The target is a RidA family protein from Phycisphaerales.

Target sequence: MPHQRQRVLTGTTWEERNGYARAVRVGPFVYVSGTIAADEAGNIHAPESTFLQTMYALDKIEGALEKLGATKRDVVRTRIFVKHIRNQDDAGRAHLEFFGDLMPCCTMLEVSALASPMALVEIEVDAVIAAELPGG

Starting binder, a 71-residue minibinder: DRREFQRLFLEAFRFYRRSYDRGSGSPLAIEAFRLAVSALEDYDEAPDDPEAARRLAAARDALRELLRRLQ

Structure prediction before any mutation:
Amino acid sequence: MPHQRQRVLTGTTWEERNGYARAVRVGPFVYVSGTIAADEAGNIHAPESTFLQTMYALDKIEGALEKLGATKRDVVRTRIFVKHIRNQDDAGRAHLEFFGDLMPCCTMLEVSALASPMALVEIEVDAVIAAELPGG
Amino acid sequence: DRREFQRLFLEAFRFYRRSYDRGSGSPLAIEAFRLAVSALEDYDEAPDDPEAARRLAAARDALRELLRRLQ
Repeated sequence: MPHQRQRVLTGTTWEERNGYARAVRVGPFVYVSGTIAADEAGNIHAPESTFLQTMYALDKIEGALEKLGATKRDVVRTRIFVKHIRNQDDAGRAHLEFFGDLMPCCTMLEVSALASPMALVEIEVDAVIAAELPGG
Repeated sequence: DRREFQRLFLEAFRFYRRSYDRGSGSPLAIEAFRLAVSALEDYDEAPDDPEAARRLAAARDALRELLRRLQ
């Protein structure tokens, strides 16, 4: 029986225009696309705060995980792309508050640009629903 | 106590984001979250300092009030 590919679409024009989903699940494996703190109208939340944008993006990611039957407890890796490396501590603090003692793997990098000029951070996430792995 | 503050913070932020449609970025809500983070950072640096504990308790009460308004 082939593994079904489940997708989450959040209704942004970018998803349809550029041919990507918010999140994709294949079996126990869940992947969430790079997510910024944009609302449905495309406006960036708290344009001067990396901390608040990180919290916002992580909450969007959590919603996508939940639609695919996963939770933040299933996250094994985050990748955080910050506009300015001097703001890494703000993104890191949001990551700490959001994940607590779950402690997923994390990569944080400065990037020269993000798709929206007011975006200070973008986050992608990999998750594995361990209870659905073979043998376990 | 520290763990309970974290849960309240995340719950309040979840309602803030998901209840707020257009015009996200309310100055009052943003300020409440900024003060909460500041109080939490101070507490983490000096958890035995009564002043840090007092500020964390005040931030907790402000987050509860914000959560009540959002619900």

The target's site is mostly helical. Phe51, Leu52, Met55, Tyr56 and Phe98 offer nonpolar surface, with charged residues such as Asp59, Glu66, Arg93 and Glu97 around them and His45 in a loop. Two binder helices lie against it.

All structures and binding effects here are computed, not measured. Each mutant is compared with the working design, the best one so far.

## Mutant 1

Problem: What does changing binder arginine 18 to methionine do?

Solution: Predicted affinity is lower, so the edit is dropped. Arg18, on helix 1, only grazes the target's Asp59 and Glu66, and methionine makes no lasting contact. A positive charge near these acids may help even without close pairing.

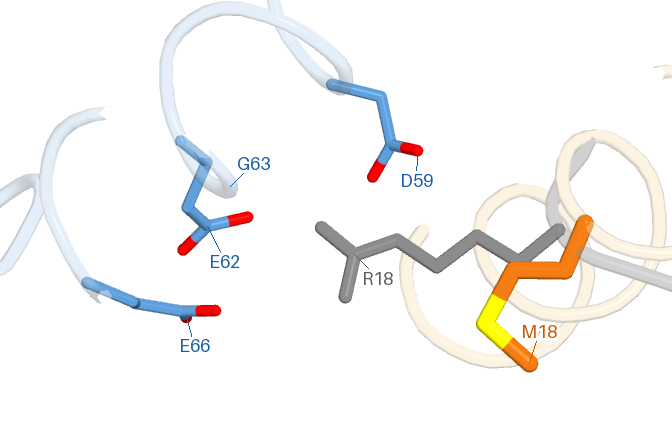
Arginine 18 to methionine near target Asp59 and Glu66, with the old side chain gray, the new one orange and target residues blue. In every panel, a dashed line is a polar contact in that particular model; the discussion ignores those that don't recur across predictions.

## Mutant 2

Problem: How does the binder fare with arginine 17 to asparagine?

Solution: It is far less likely to bind, by the model, and Arg17 stays. From helix 1, arginine lies against the target's Tyr56, Asp59 and Lys60 and forms a salt bridge with Asp59. The mutant cannot be placed reliably, perhaps because asparagine lacks both reach and charge.

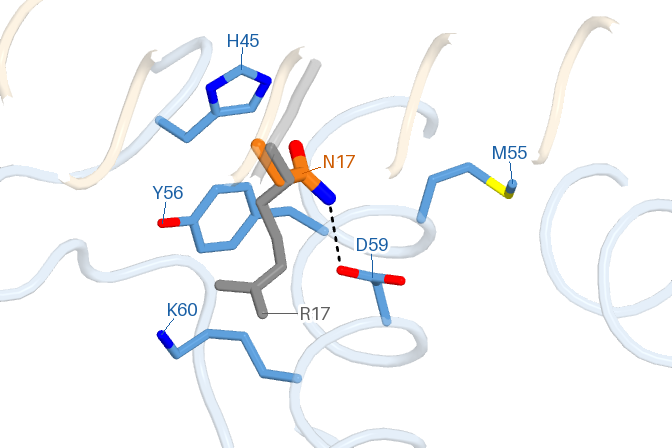
Arginine 17 to asparagine beside target Tyr56, Asp59 and Lys60.

## Mutant 3

Problem: What follows from changing binder phenylalanine 13 to valine?

Solution: The calculation strongly disfavors it, and it is set aside. The helix 1 ring rests on the target's Met55 and Tyr56. With valine, no dependable binding arrangement emerges; it is probably too small to cover this patch.

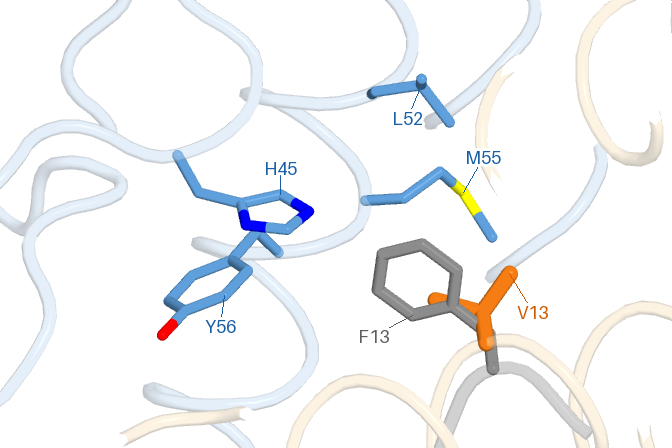
Phenylalanine 13 to valine beside target Met55 and Tyr56.

## Mutant 4

Problem: On binder helix 2, what is the effect of aspartate 44 to asparagine?

Solution: It is expected to hurt badly, so Asp44 remains. Aspartate pairs with the target's Arg93, although it also sits near the like-charged Glu97. The neutral amide leaves the binder's position uncertain, suggesting that the salt bridge outweighs the repulsion.

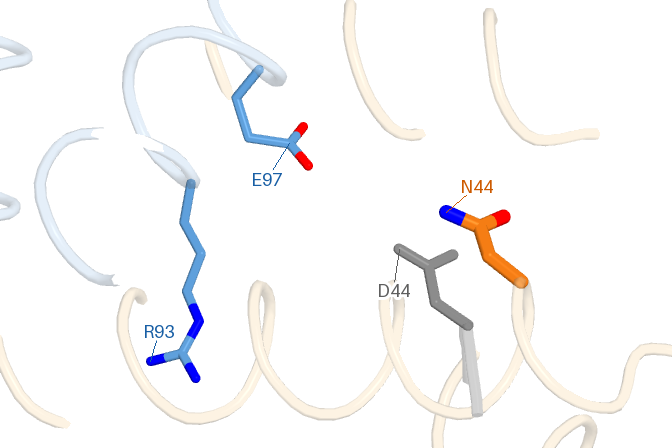
Aspartate 44 to asparagine near target Arg93 and Glu97.

## Mutant 5

Problem: What happens with binder arginine 18 to lysine?

Solution: Predicted affinity is essentially unchanged, and Arg18 is retained. Lysine loses the faint contacts with the target's Asp59 and Glu66, as methionine does, but stays positive. Charge therefore seems more important here than direct contact.

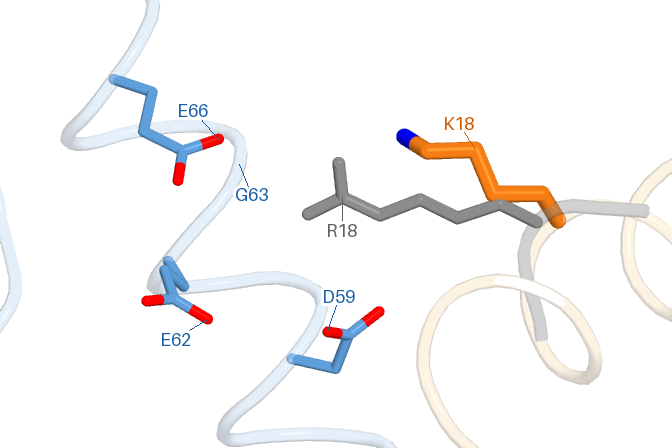
Arginine 18 to lysine near target Asp59 and Glu66.

## Mutant 6

Problem: How does the interface respond to binder phenylalanine 9 to leucine?

Solution: The modelled interface improves, and Leu9 joins the working design. Phenylalanine on helix 1 touches the target's Phe51 and Met55, whereas leucine leans on Glu97. Binder Arg3 gains a salt bridge to target Asp101 and binder Phe13 reaches target Leu52, while binder Gln6 loses a hydrogen bond to the target's Glu97 backbone. The smaller side chain may let the helix settle differently.

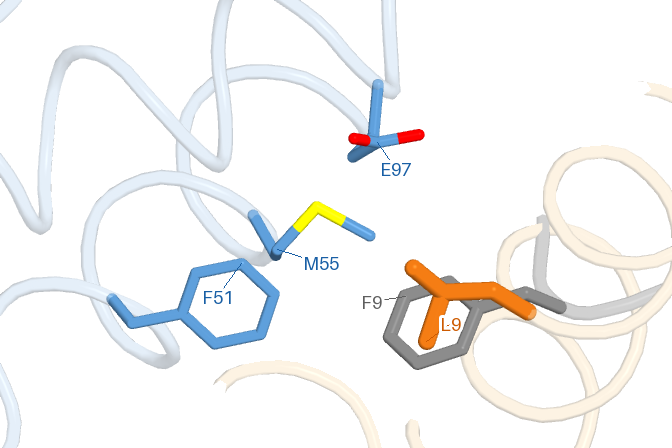
Phenylalanine 9 to leucine among target Phe51, Met55 and Glu97.

## Mutant 7

Problem: What comes of binder phenylalanine 13 to histidine?

Solution: This mutant is less likely to bind, by the model, and is discarded. Phenylalanine spans the target's Leu52, Met55 and Tyr56; histidine holds only Met55. Binder Tyr16 also loses its hydrogen bond to target His45. Together with valine, this suggests a need for a large nonpolar ring.

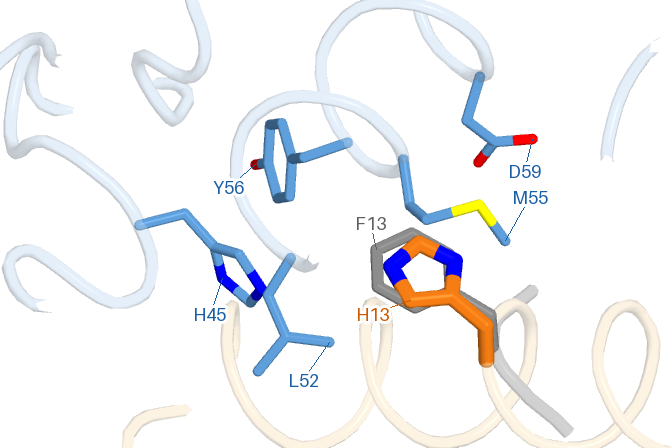
Phenylalanine 13 to histidine beside target Leu52, Met55 and Tyr56.

## Mutant 8

Problem: What does a charge reversal, binder arginine 3 to glutamate, do?

Solution: The calculation has no real preference, so Arg3 stays. Its salt bridge to the target's Asp101 disappears, and glutamate finds no stable partner. This pair, at the start of helix 1, apparently contributes little.

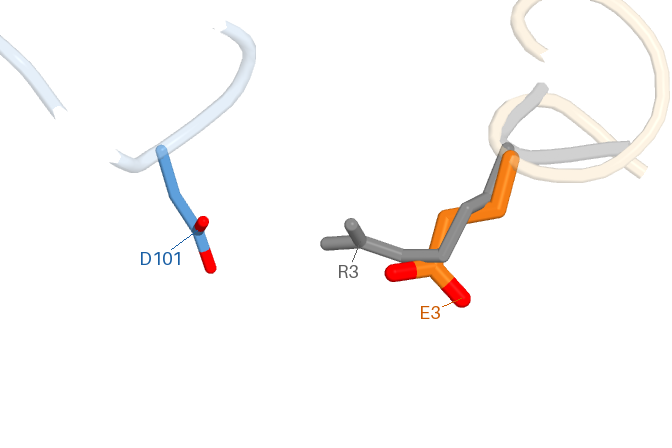
Arginine 3 to glutamate near target Asp101.

## Mutant 9

Problem: With Leu9 in the binder, how does aspartate 44 to asparagine fare?

Solution: Predicted affinity is much lower, and the edit is again rejected. Without the acid that pairs with the target's Arg93, the model finds no trustworthy placement. The repeat supports a need for negative charge here.

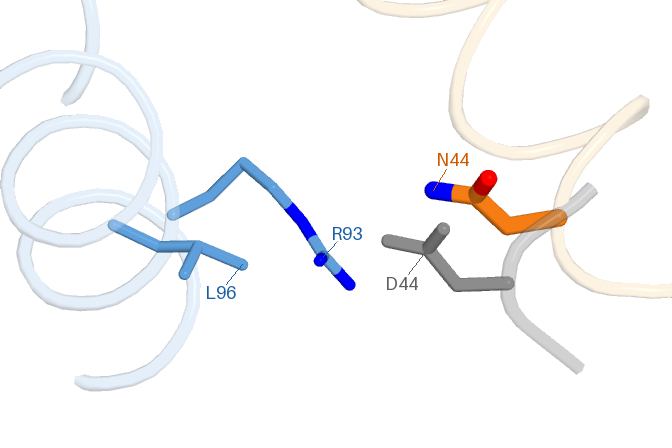
Aspartate 44 to asparagine near target Arg93 and Leu96.

## Mutant 10

Problem: What is the result of binder phenylalanine 33 to isoleucine?

Solution: The modelled interface deteriorates sharply, so Phe33 is kept. Its ring extends from helix 2 to the target's Leu52, while isoleucine merely brushes Phe51. Binder Phe13 loses Leu52 too, and new contacts with target Arg93 do not compensate. The ring probably supports a nonpolar cluster shared by both helices.

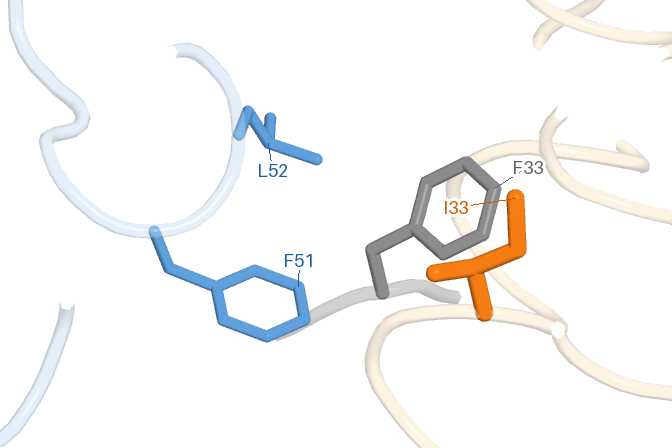
Phenylalanine 33 to isoleucine beside target Phe51 and Leu52.

## Mutant 11

Problem: How does binder valine 37 to glutamate affect the complex?

Solution: The edit is expected to help and is carried forward. Like valine, glutamate reaches from helix 2 to the target's Phe51, though it brings a like charge near Asp90. Binder Leu9 gains contact with target Met55, while binder Phe13 loses target Leu52. These contacts do not clearly explain the gain.

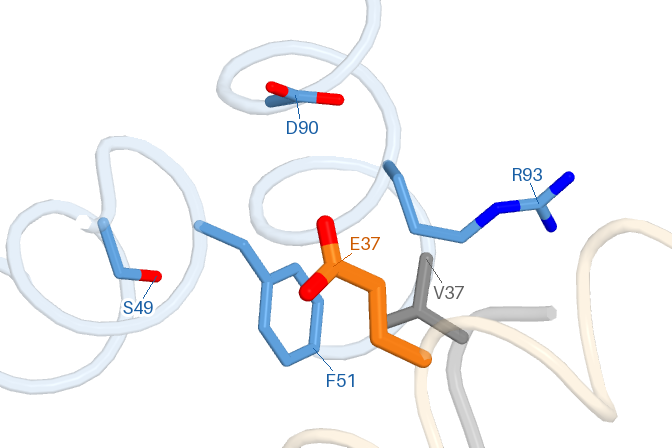
Valine 37 to glutamate near target Phe51, Asp90 and Arg93.

## Mutant 12

Problem: What happens on changing binder arginine 2 to aspartate?

Solution: The calculation disfavors this mutant, which is not adopted. Arg2, early in helix 1, forms a salt bridge with the target's Glu97 despite lying near Arg93. Aspartate engages neither. Binder Glu41 picks up a bridge to Arg93, apparently too little to offset the loss.

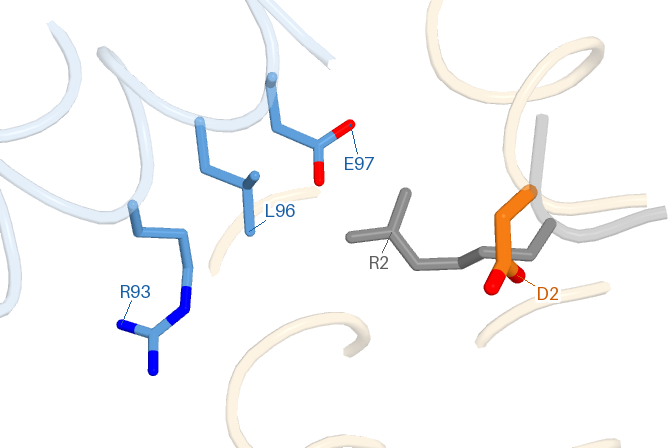
Arginine 2 to aspartate near target Arg93 and Glu97.

## Mutant 13

Problem: And what about binder arginine 2 to phenylalanine?

Solution: Predicted affinity is lower, leaving Arg2 in place. The ring has no consistent target contact. Binder Arg18 gains salt bridges, but binder Leu9 and Tyr20 lose packing. Both replacements at position 2 remove the bridge to target Glu97, the likely shared cost.

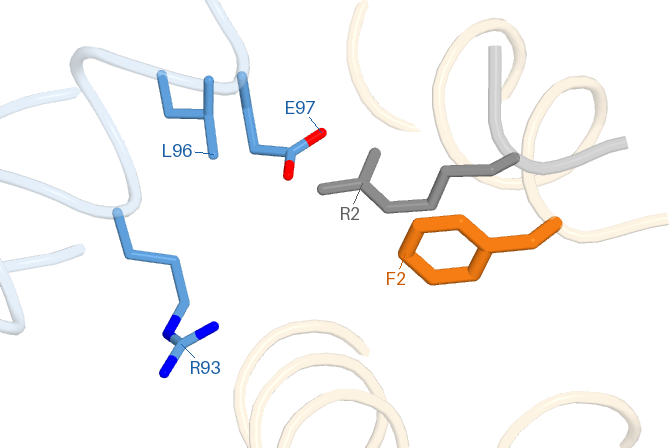
Arginine 2 to phenylalanine near target Arg93, Leu96 and Glu97.

## Mutant 14

Problem: What does binder glutamate 37 to isoleucine bring?

Solution: It is expected to hurt, so Glu37 stays. Isoleucine touches the target's Phe51 and Arg93 and removes the like charge near Asp90, yet binder Leu9 loses target Met55 and binder Tyr20 loses target Tyr56. Valine and isoleucine both branch next to the backbone, and may suit this helical position less well than glutamate.

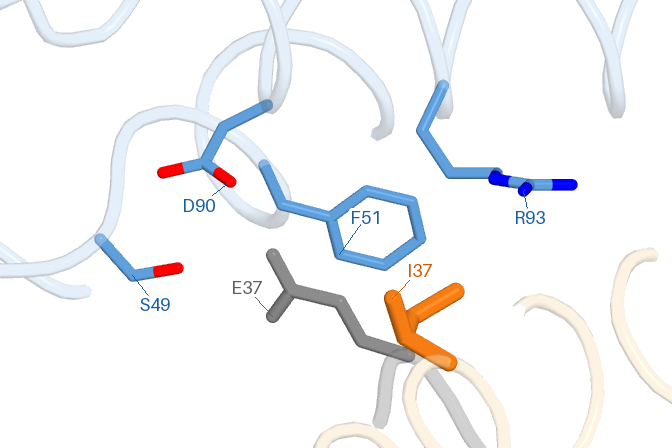
Glutamate 37 to isoleucine near target Phe51, Asp90 and Arg93.

## Mutant 15

Problem: What is the effect of binder aspartate 21 to glutamate?

Solution: The mutant is more likely to bind, by the model, and becomes the working design. Both acids, on helix 1, hydrogen-bond to the target's Tyr56 and sit near the like-charged Glu40. Glutamate also nestles against Asp39 and Tyr56, so its extra methylene plausibly adds packing while preserving the bond.

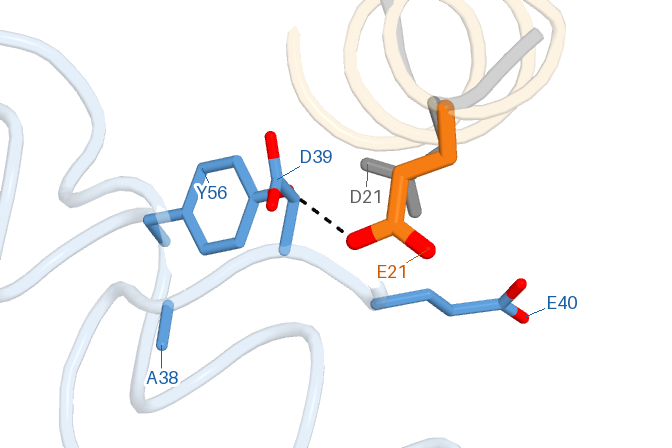
Aspartate 21 to glutamate beside target Asp39, Glu40 and Tyr56.

## Mutant 16

Problem: How does binder arginine 17 to leucine turn out?

Solution: The modelled interface deteriorates greatly, and Arg17 is kept. Leucine still touches the target's Tyr56 and Asp59 but loses Lys60 and the salt bridge. Binder Arg18 pairs with Asp59 instead, without rescuing the design. As with asparagine, the missing length and charge are the likely cause.

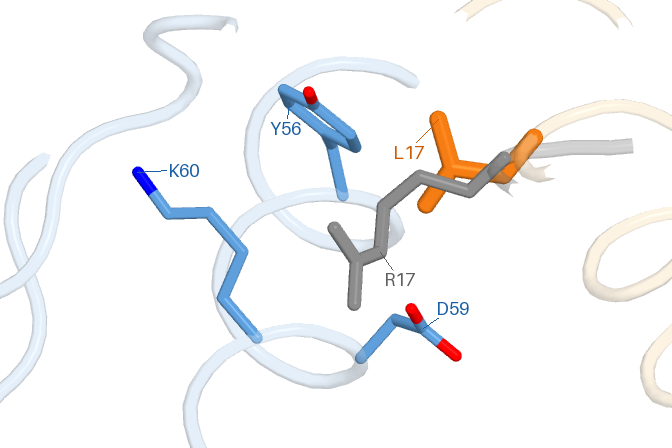
Arginine 17 to leucine beside target Tyr56, Asp59 and Lys60.

## The resulting design

Mutant 15 is the best overall, combining phenylalanine 9 to leucine, valine 37 to glutamate and aspartate 21 to glutamate. Its predicted affinity is much higher than the starting binder's, and its interface is modelled with confidence.

Final sequence: DRREFQRLLLEAFRFYRRSYERGSGSPLAIEAFRLAESALEDYDEAPDDPEAARRLAAARDALRELLRRLQ

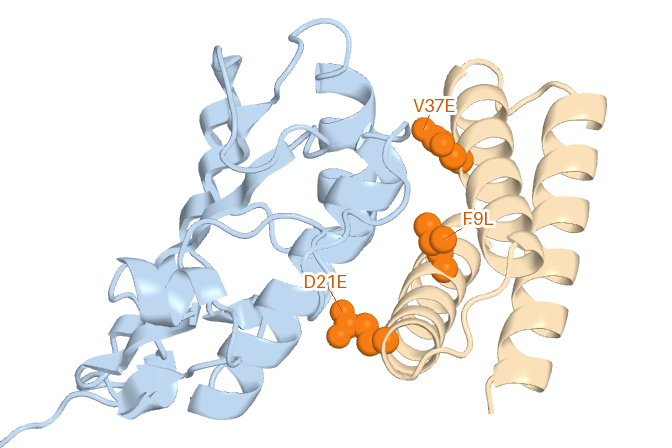
The whole final complex, with the target pale blue, the binder pale orange and side chains that differ from the start as orange spheres.

## What this target wants

The predictions favor a nonpolar center held between charge pairs. Binder Phe13 covers target Met55 and Tyr56, and binder Phe33 covers target Leu52. Binder Arg17 pairs with target Asp59, and binder Asp44 with target Arg93. These four positions suffer the largest predicted losses, so avoid shrinking the rings, making position 13 polar or neutralizing either charge.

Around them, the calculation prefers leucine to phenylalanine at binder position 9, glutamate to aspartate at 21, and glutamate to valine or isoleucine at 37. It also favors keeping binder Arg2 opposite target Glu97 and a positive charge at binder position 18, while position 3 tolerates charge reversal.